The target was small ribosomal subunit protein bS6, from bacteria.

Target sequence: MPLYEHVMIARQDLSNTQAEGLIEHFGTVLSDNGGKLVDHEYWGVKTMAYKINKNRKGHYAFLRSDAPAPAVHEMERLMRLHDDVMRVLTIKVDEHAELPSVQMQKREERGDRRERR

Starting binder sequence: QDEEEFKLYAEVLLVVADDPEKLKRFKSGLKKFAKYAKKKKGQKLYKKVAKKLPDEDLKDMRKALKEQ

Predicted structure:
Amino acid sequence: MPLYEHVMIARQDLSNTQAEGLIEHFGTVLSDNGGKLVDHEYWGVKTMAYKINKNRKGHYAFLRSDAPAPAVHEMERLMRLHDDVMRVLTIKVDEHAELPSVQMQKREERGDRRERR
Amino acid sequence: QDEEEFKLYAEVLLVVADDPEKLKRFKSGLKKFAKYAKKKKGQKLYKKVAKKLPDEDLKDMRKALKEQ
Repeated sequence: MPLYEHVMIARQDLSNTQAEGLIEHFGTVLSDNGGKLVDHEYWGVKTMAYKINKNRKGHYAFLRSDAPAPAVHEMERLMRLHDDVMRVLTIKVDEHAELPSVQMQKREERGDRRERR
Repeated sequence: QDEEEFKLYAEVLLVVADDPEKLKRFKSGLKKFAKYAKKKKGQKLYKKVAKKLPDEDLKDMRKALKEQ
């Protein structure tokens, strides 16, 4: 089954919560079209190397998908039409390194856990 | 398309070059950037990315270039 990695760049005027909401939205687009958002990571607001539509900064999000090509193409199409998405990059890959998701899972070296113990 | 993709890969790499965790997750982008950079030898953008990368990732990029 095809595997992909994506970077989505959203306009700087969004809140962090709104940018993270875009990730959920496009994950749903994948699911509706027979794919799956396997993993994602919000990278935060970053200064871009080049201005895009008067923006010097953008919200960067990393996405991993396991989806048929038509589902990815539809997600990309909708991303490019979305007023808040400035850029999208998709890379077809042979494997997603280091599965499963690391987003809410503890990272041994970070030691950032809720005081569960 | 190749030119636009090359610039976008480079842009993302420049943005995350100082974050080792993100670079590890985005090795696919590093490999793709290296592949396009081979077609665009000597470009300032390639050299800019190479200067910002940690030694480990720079080694990976050079390895990918040799495989092409």

All structures and binding effects described here were computed, not measured.

The first mutant was Y9T+V12E, in the binder's first helix, where Y9 lay against target L89 and I91, and V12 against V7 and W43. Versus the starting design, our initial baseline, it was predicted to bind far worse. No reliable pose emerged, probably because a hydrophobic patch was offered a charge and a smaller, polar side chain.

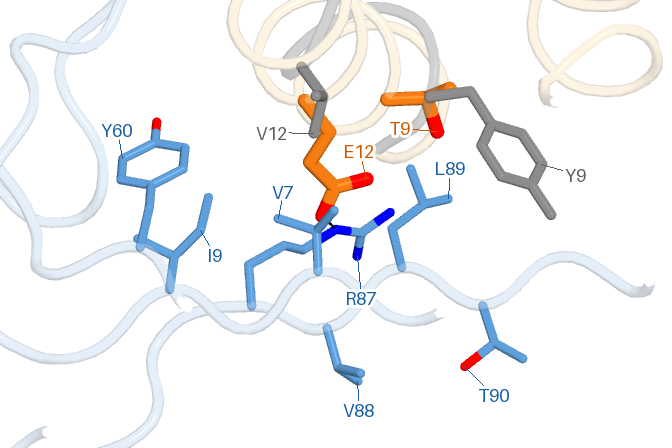
Y9T+V12E near target V7, R87 and L89, with old side chains gray, new ones orange and target residues blue. These views use one predicted model apiece and draw its polar contacts as dashes; the text follows the consensus of the predictions, so the two can differ.

L8F+V12F changed V12 again, along with L8, which rested on target R87 and L89. The pair greatly weakened the modelled interaction, leaving no convincing placement for the binder. Both rings were hydrophobic, so bulk was the likelier problem.

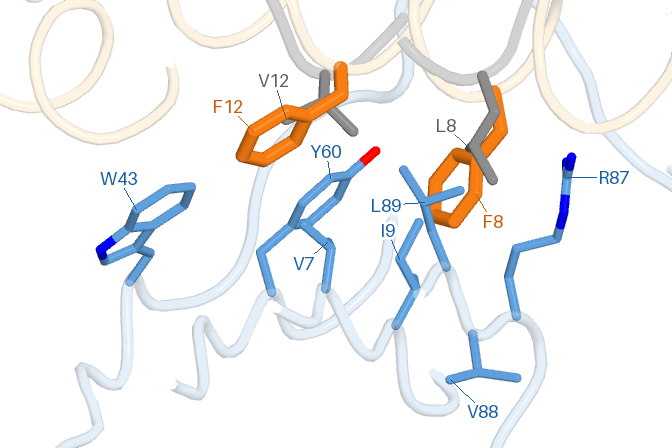
L8F+V12F with target V7, W43, R87 and L89.

In E4Q+V15Q, E4 had only grazed target R87, while V15 sat against K46 and Y60. Predicted binding appeared essentially unaffected, and the baseline stayed. Q4 made no lasting contact. Q15 kept valine's partners and hydrogen-bonded to the target's T47 backbone, and binder E11 gained a bond to the A49 backbone. Such bonds may only repay the cost of shedding water.

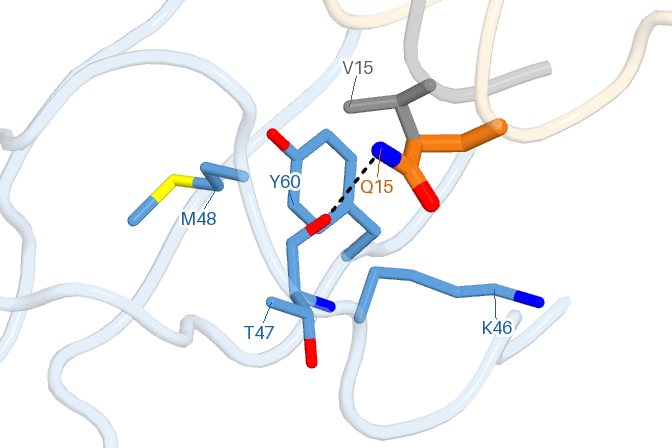
V15Q with target K46, T47 and Y60.

V15A+V16I altered the valine facing target K46 and Y60 and its neighbor on W43. This mutant was predicted to bind better and became the baseline. Both new residues kept those partners, although binder V12 lost touch with W43. Alanine favors a helix and isoleucine offers more nonpolar surface, so either could have helped.

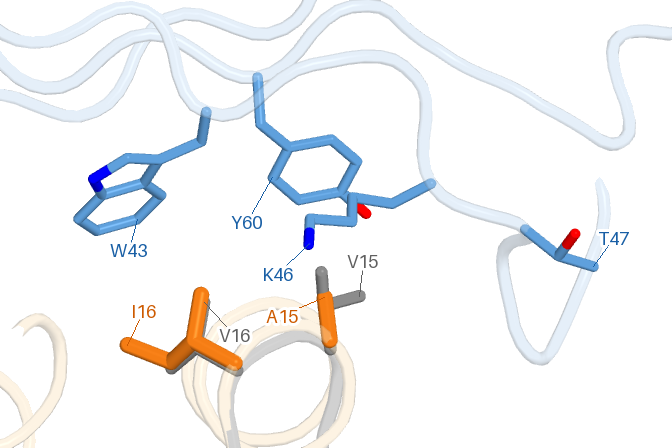
V15A+V16I with target W43, K46 and Y60.

A15G+I16V trimmed the same positions, still facing target K46, Y60 and W43. It weakened the computed interaction and was dropped. V16 still reached W43, but G15 traded side-chain packing for a backbone hydrogen bond to K46. Lost surface and glycine's flexibility plausibly outweighed that bond.

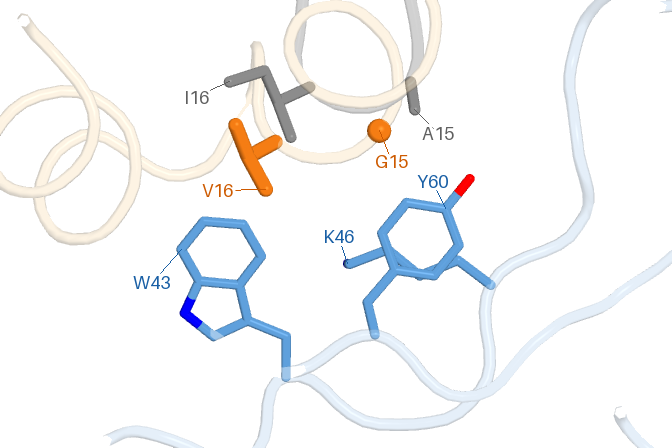
A15G+I16V with target W43, K46 and Y60.

Next came E5R+R25A. Binder E5 scarcely reached target L89, whereas R25, in the second helix, formed salt bridges with D39 and E41, leaned on F62 and made a backbone hydrogen bond with the like-charged R64. Modelled binding appeared about the same, so neither mutation was kept. A25 retained only F62, while R5 hydrogen-bonded to the target's T90 backbone. A gain may have cancelled a loss.

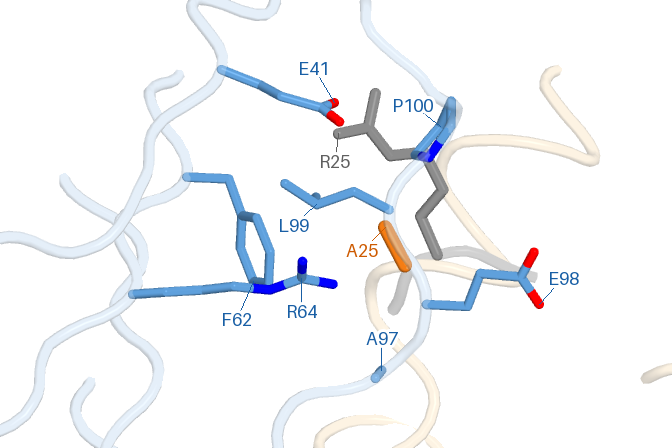
R25A with target E41, F62 and R64.

A15I+R25Y replaced the alanine beside target K46 and Y60 and the arginine bridging D39 and E41. Versus the baseline, it was predicted to bind far worse. I15 kept alanine's partners, and Y25 lay against E41, F62 and R64 without salt bridges. Binder E11 also lost target M48, and binder F26 lost W43. A stiff, branched residue at 15 may have shifted the helix, compounding the lost charge pairing.

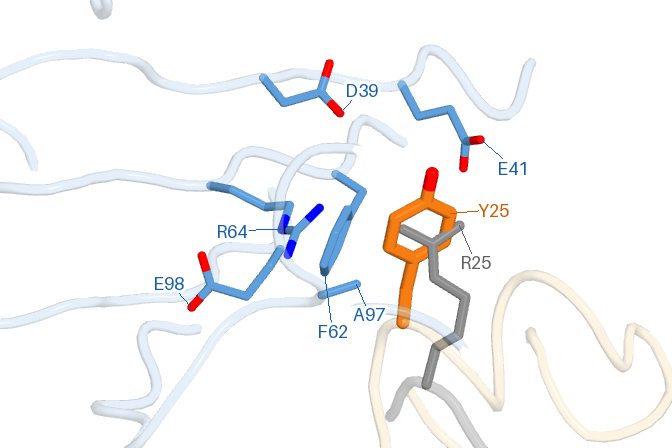
R25Y with target D39, E41, F62 and R64.

Y9M+K32E changed the tyrosine on target L89 and I91, and a third-helix lysine that had no stable contact in this baseline. It strengthened the predicted interaction and was carried forward. M9 touched only L89, and E32 settled against I91, which binder S28 no longer packed against. Flexible methionine may have fitted more easily than the ring, but the contacts did not clearly explain the gain.

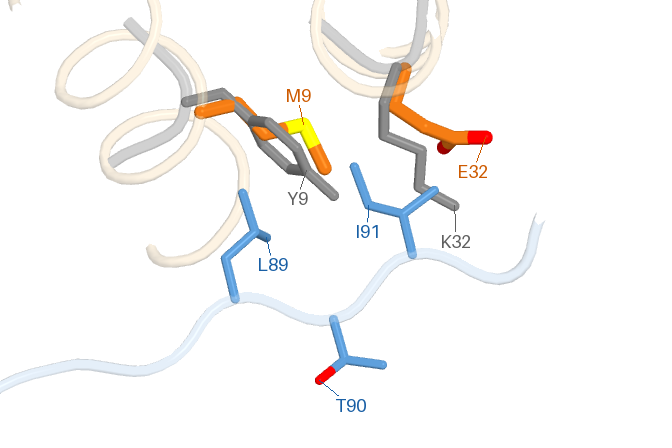
Y9M+K32E with target L89, T90 and I91.

In E11V+F26L, E11 had lain along the target's M48, A49 and Y50 loop, hydrogen-bonding to its backbone, while F26, in a binder loop, covered V7, W43, F62 and I91. Computed binding appeared sharply diminished, with no trustworthy pose. Valine's side chain cannot form those bonds and leucine would cover less of the patch, so either might have been responsible.

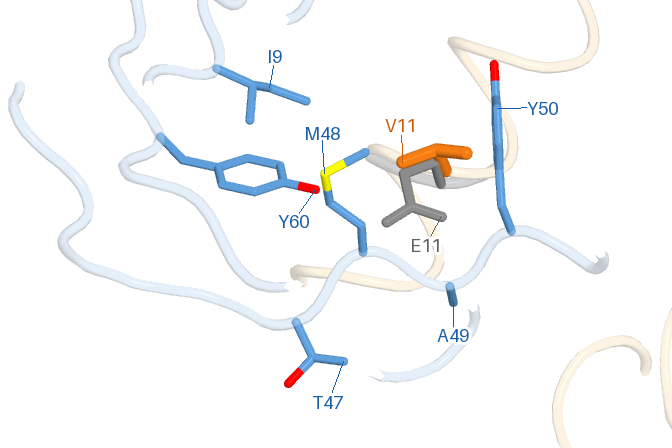
E11V with target M48, A49 and Y50.

L8Y+K22I replaced the leucine on target R87 and L89 and a second-helix lysine that paired with E41 while lying across W43. It was predicted to bind far worse, and the binder found no dependable position. As with F8, a ring may have crowded the site, and I22 could not have supplied the salt bridge.

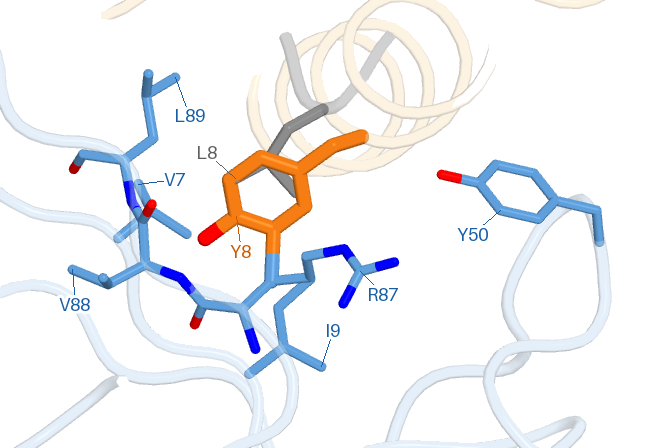
L8Y with target V7, R87 and L89.

L8A+K22M revisited those positions, with their contacts to target R87, L89, E41 and W43. It greatly weakened the modelled interaction. A8 only brushed R87, and M22 touched W43 and F62 but lost the salt bridge. Binder A15 also lost K46, and R25 its backbone bond to R64. Leucine's size and lysine's charge both seemed useful, though neither was tested alone.

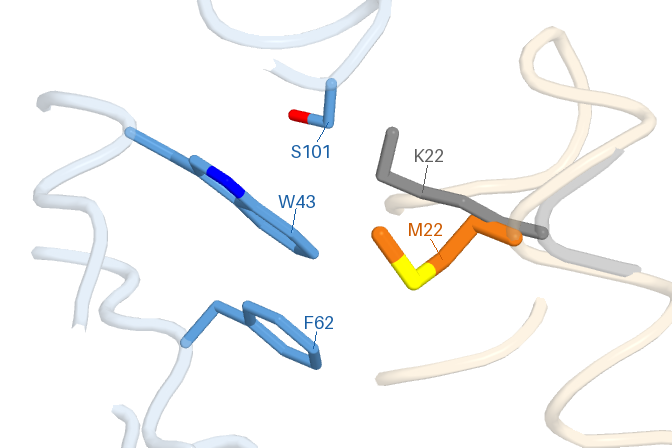
K22M with target W43, F62 and S101, the old binder laid onto the new pose.

R25I+E32Y changed the glutamate on target I91 and the arginine bridging D39 and E41, which by now also touched E98 and S101. Predicted binding appeared diminished. Y32 kept I91 and hydrogen-bonded to the K92 backbone, while I25 held F62 and the backbone bond to R64. However, R25's salt bridges vanished, as did binder K22's to E41, probably leaving that acidic patch poorly matched.

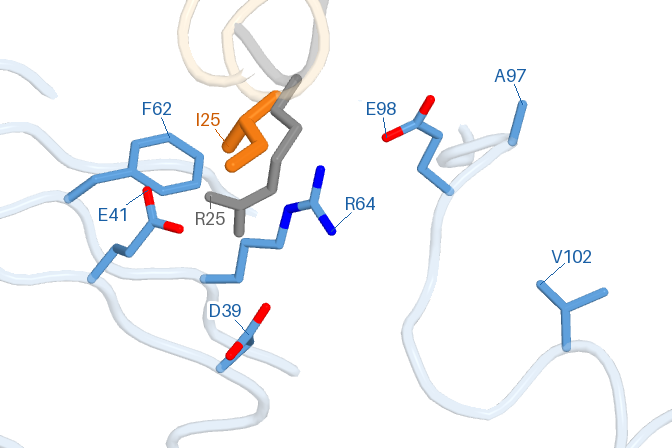
R25I with target D39, E41, F62 and R64.

M9V+R25Y exchanged the methionine on target L89 and the same salt-bridging arginine. Versus the baseline, it was expected to bind worse. V9 still reached L89, and Y25 touched E41, F62 and P100, kept the backbone bond to R64 and hydrogen-bonded to S101. Binder K22 again lost E41, suggesting that neutral contacts were a poor substitute for charge pairing.

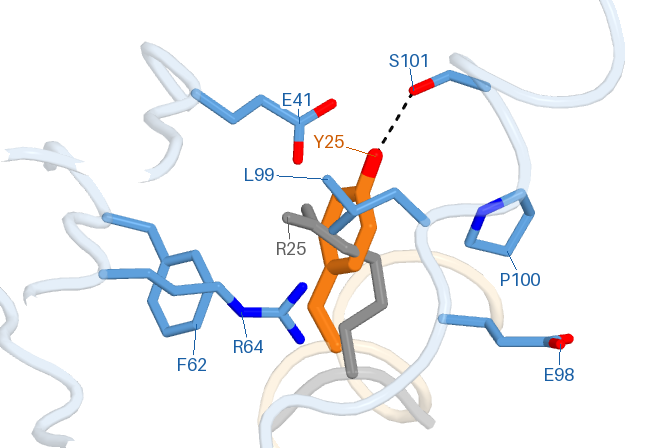
R25Y with target E41, F62, P100 and S101.

R25Q+S28I combined another replacement of that arginine with one of S28, a third-helix hydrogen-bond partner of target E5. It weakened the computed interaction. Q25 hydrogen-bonded to E41 and W43 and touched F62 and L99, while I28 gave up E5 for V93. Binder F26 gained L89, but E32 lost I91. The new contacts apparently did not repay the lost polar ones.

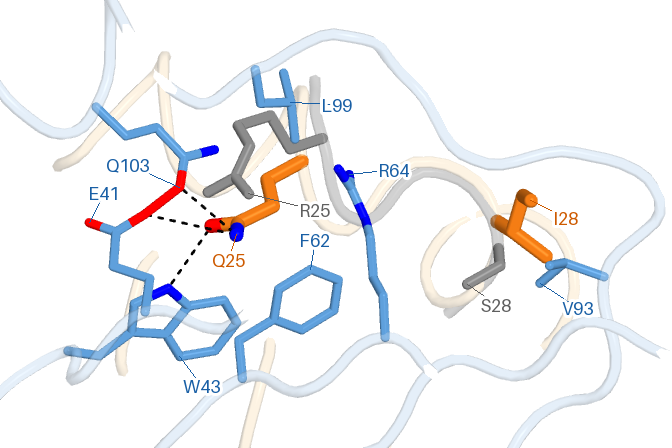
R25Q+S28I with target E41, W43, F62 and V93.

E5R+D60A changed binder residues in the first and fifth helices, neither in steady contact with the target. Predicted binding appeared enhanced, and this became the baseline. R5 lay against target L89 and again hydrogen-bonded to the T90 backbone, while A60 stayed clear. That made R5 the likelier contributor, consistent with its having offset R25A earlier, although both mutations also made the binder more positive.

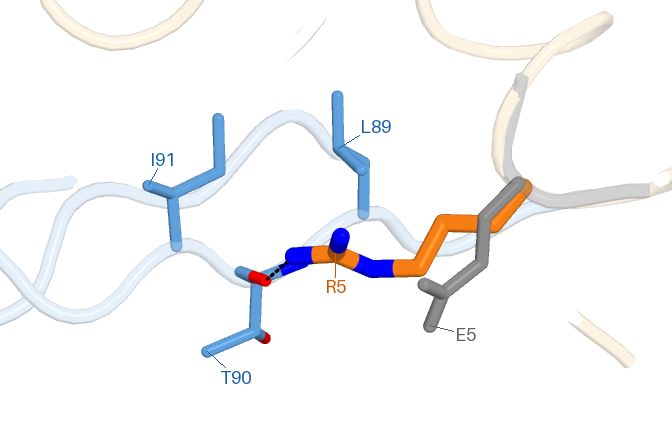
E5R with target L89, T90 and I91.

E32H+L45F altered the glutamate on target I91 and a fourth-helix leucine just within reach of Y50. It was predicted to bind worse and was not kept. H32 retained I91, F45 pressed against Y50, and binder M9 gained I91, so the contacts left the decline unexplained.

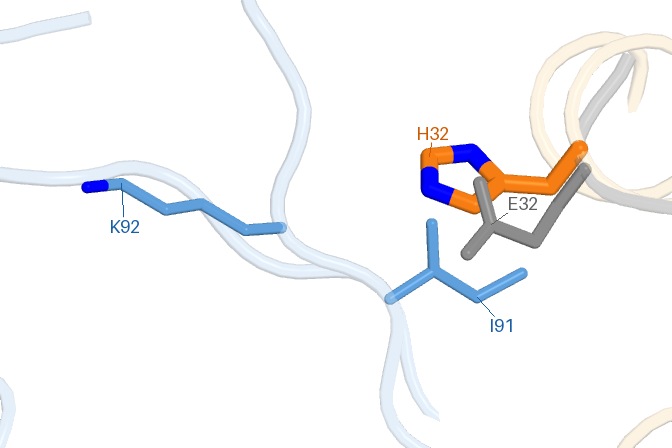
E32H with target I91 and K92.

The best design therefore carried E5R+Y9M+V15A+V16I+K32E+D60A. It had a confidently modelled interface and was predicted to bind far better than the start.

Final binder sequence: QDEERFKLMAEVLLAIADDPEKLKRFKSGLKEFAKYAKKKKGQKLYKKVAKKLPDEDLKAMRKALKEQ

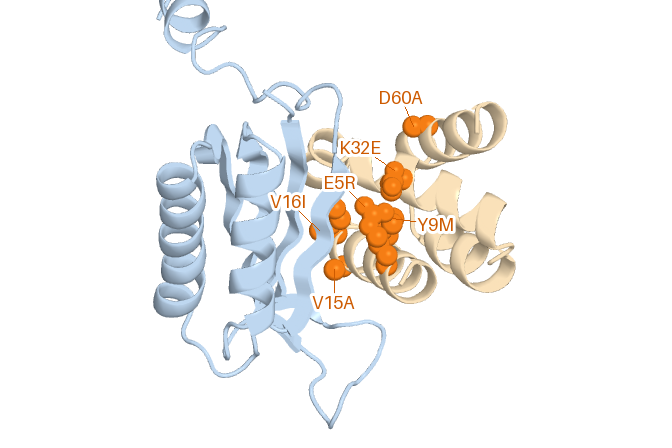
The final complex, with the target pale blue, the binder pale orange and side chains that differ from the start as orange spheres.

With the caveat that mutations were always tested in pairs, the predictions favored a fitted hydrophobic core on the target's strands. The binder offered L8 and M9 to L89, V12 to V7, a small A15 to K46 and Y60, I16 to W43, and the aromatic F26 across V7, W43, F62 and I91.

Around that core, they favored charged and polar partners: K22 and R25 for the acidic patch at target D39 and E41, E11 for R87 and the M48 loop, S28 for target E5, and R5 for the T90 backbone, with E32 beside I91. The changes to avoid appeared to be rings or alanine at binder position 8, charge or bulk at 12, glycine or isoleucine at 15, and the loss of E11, F26 or the positive charges at 22 and 25.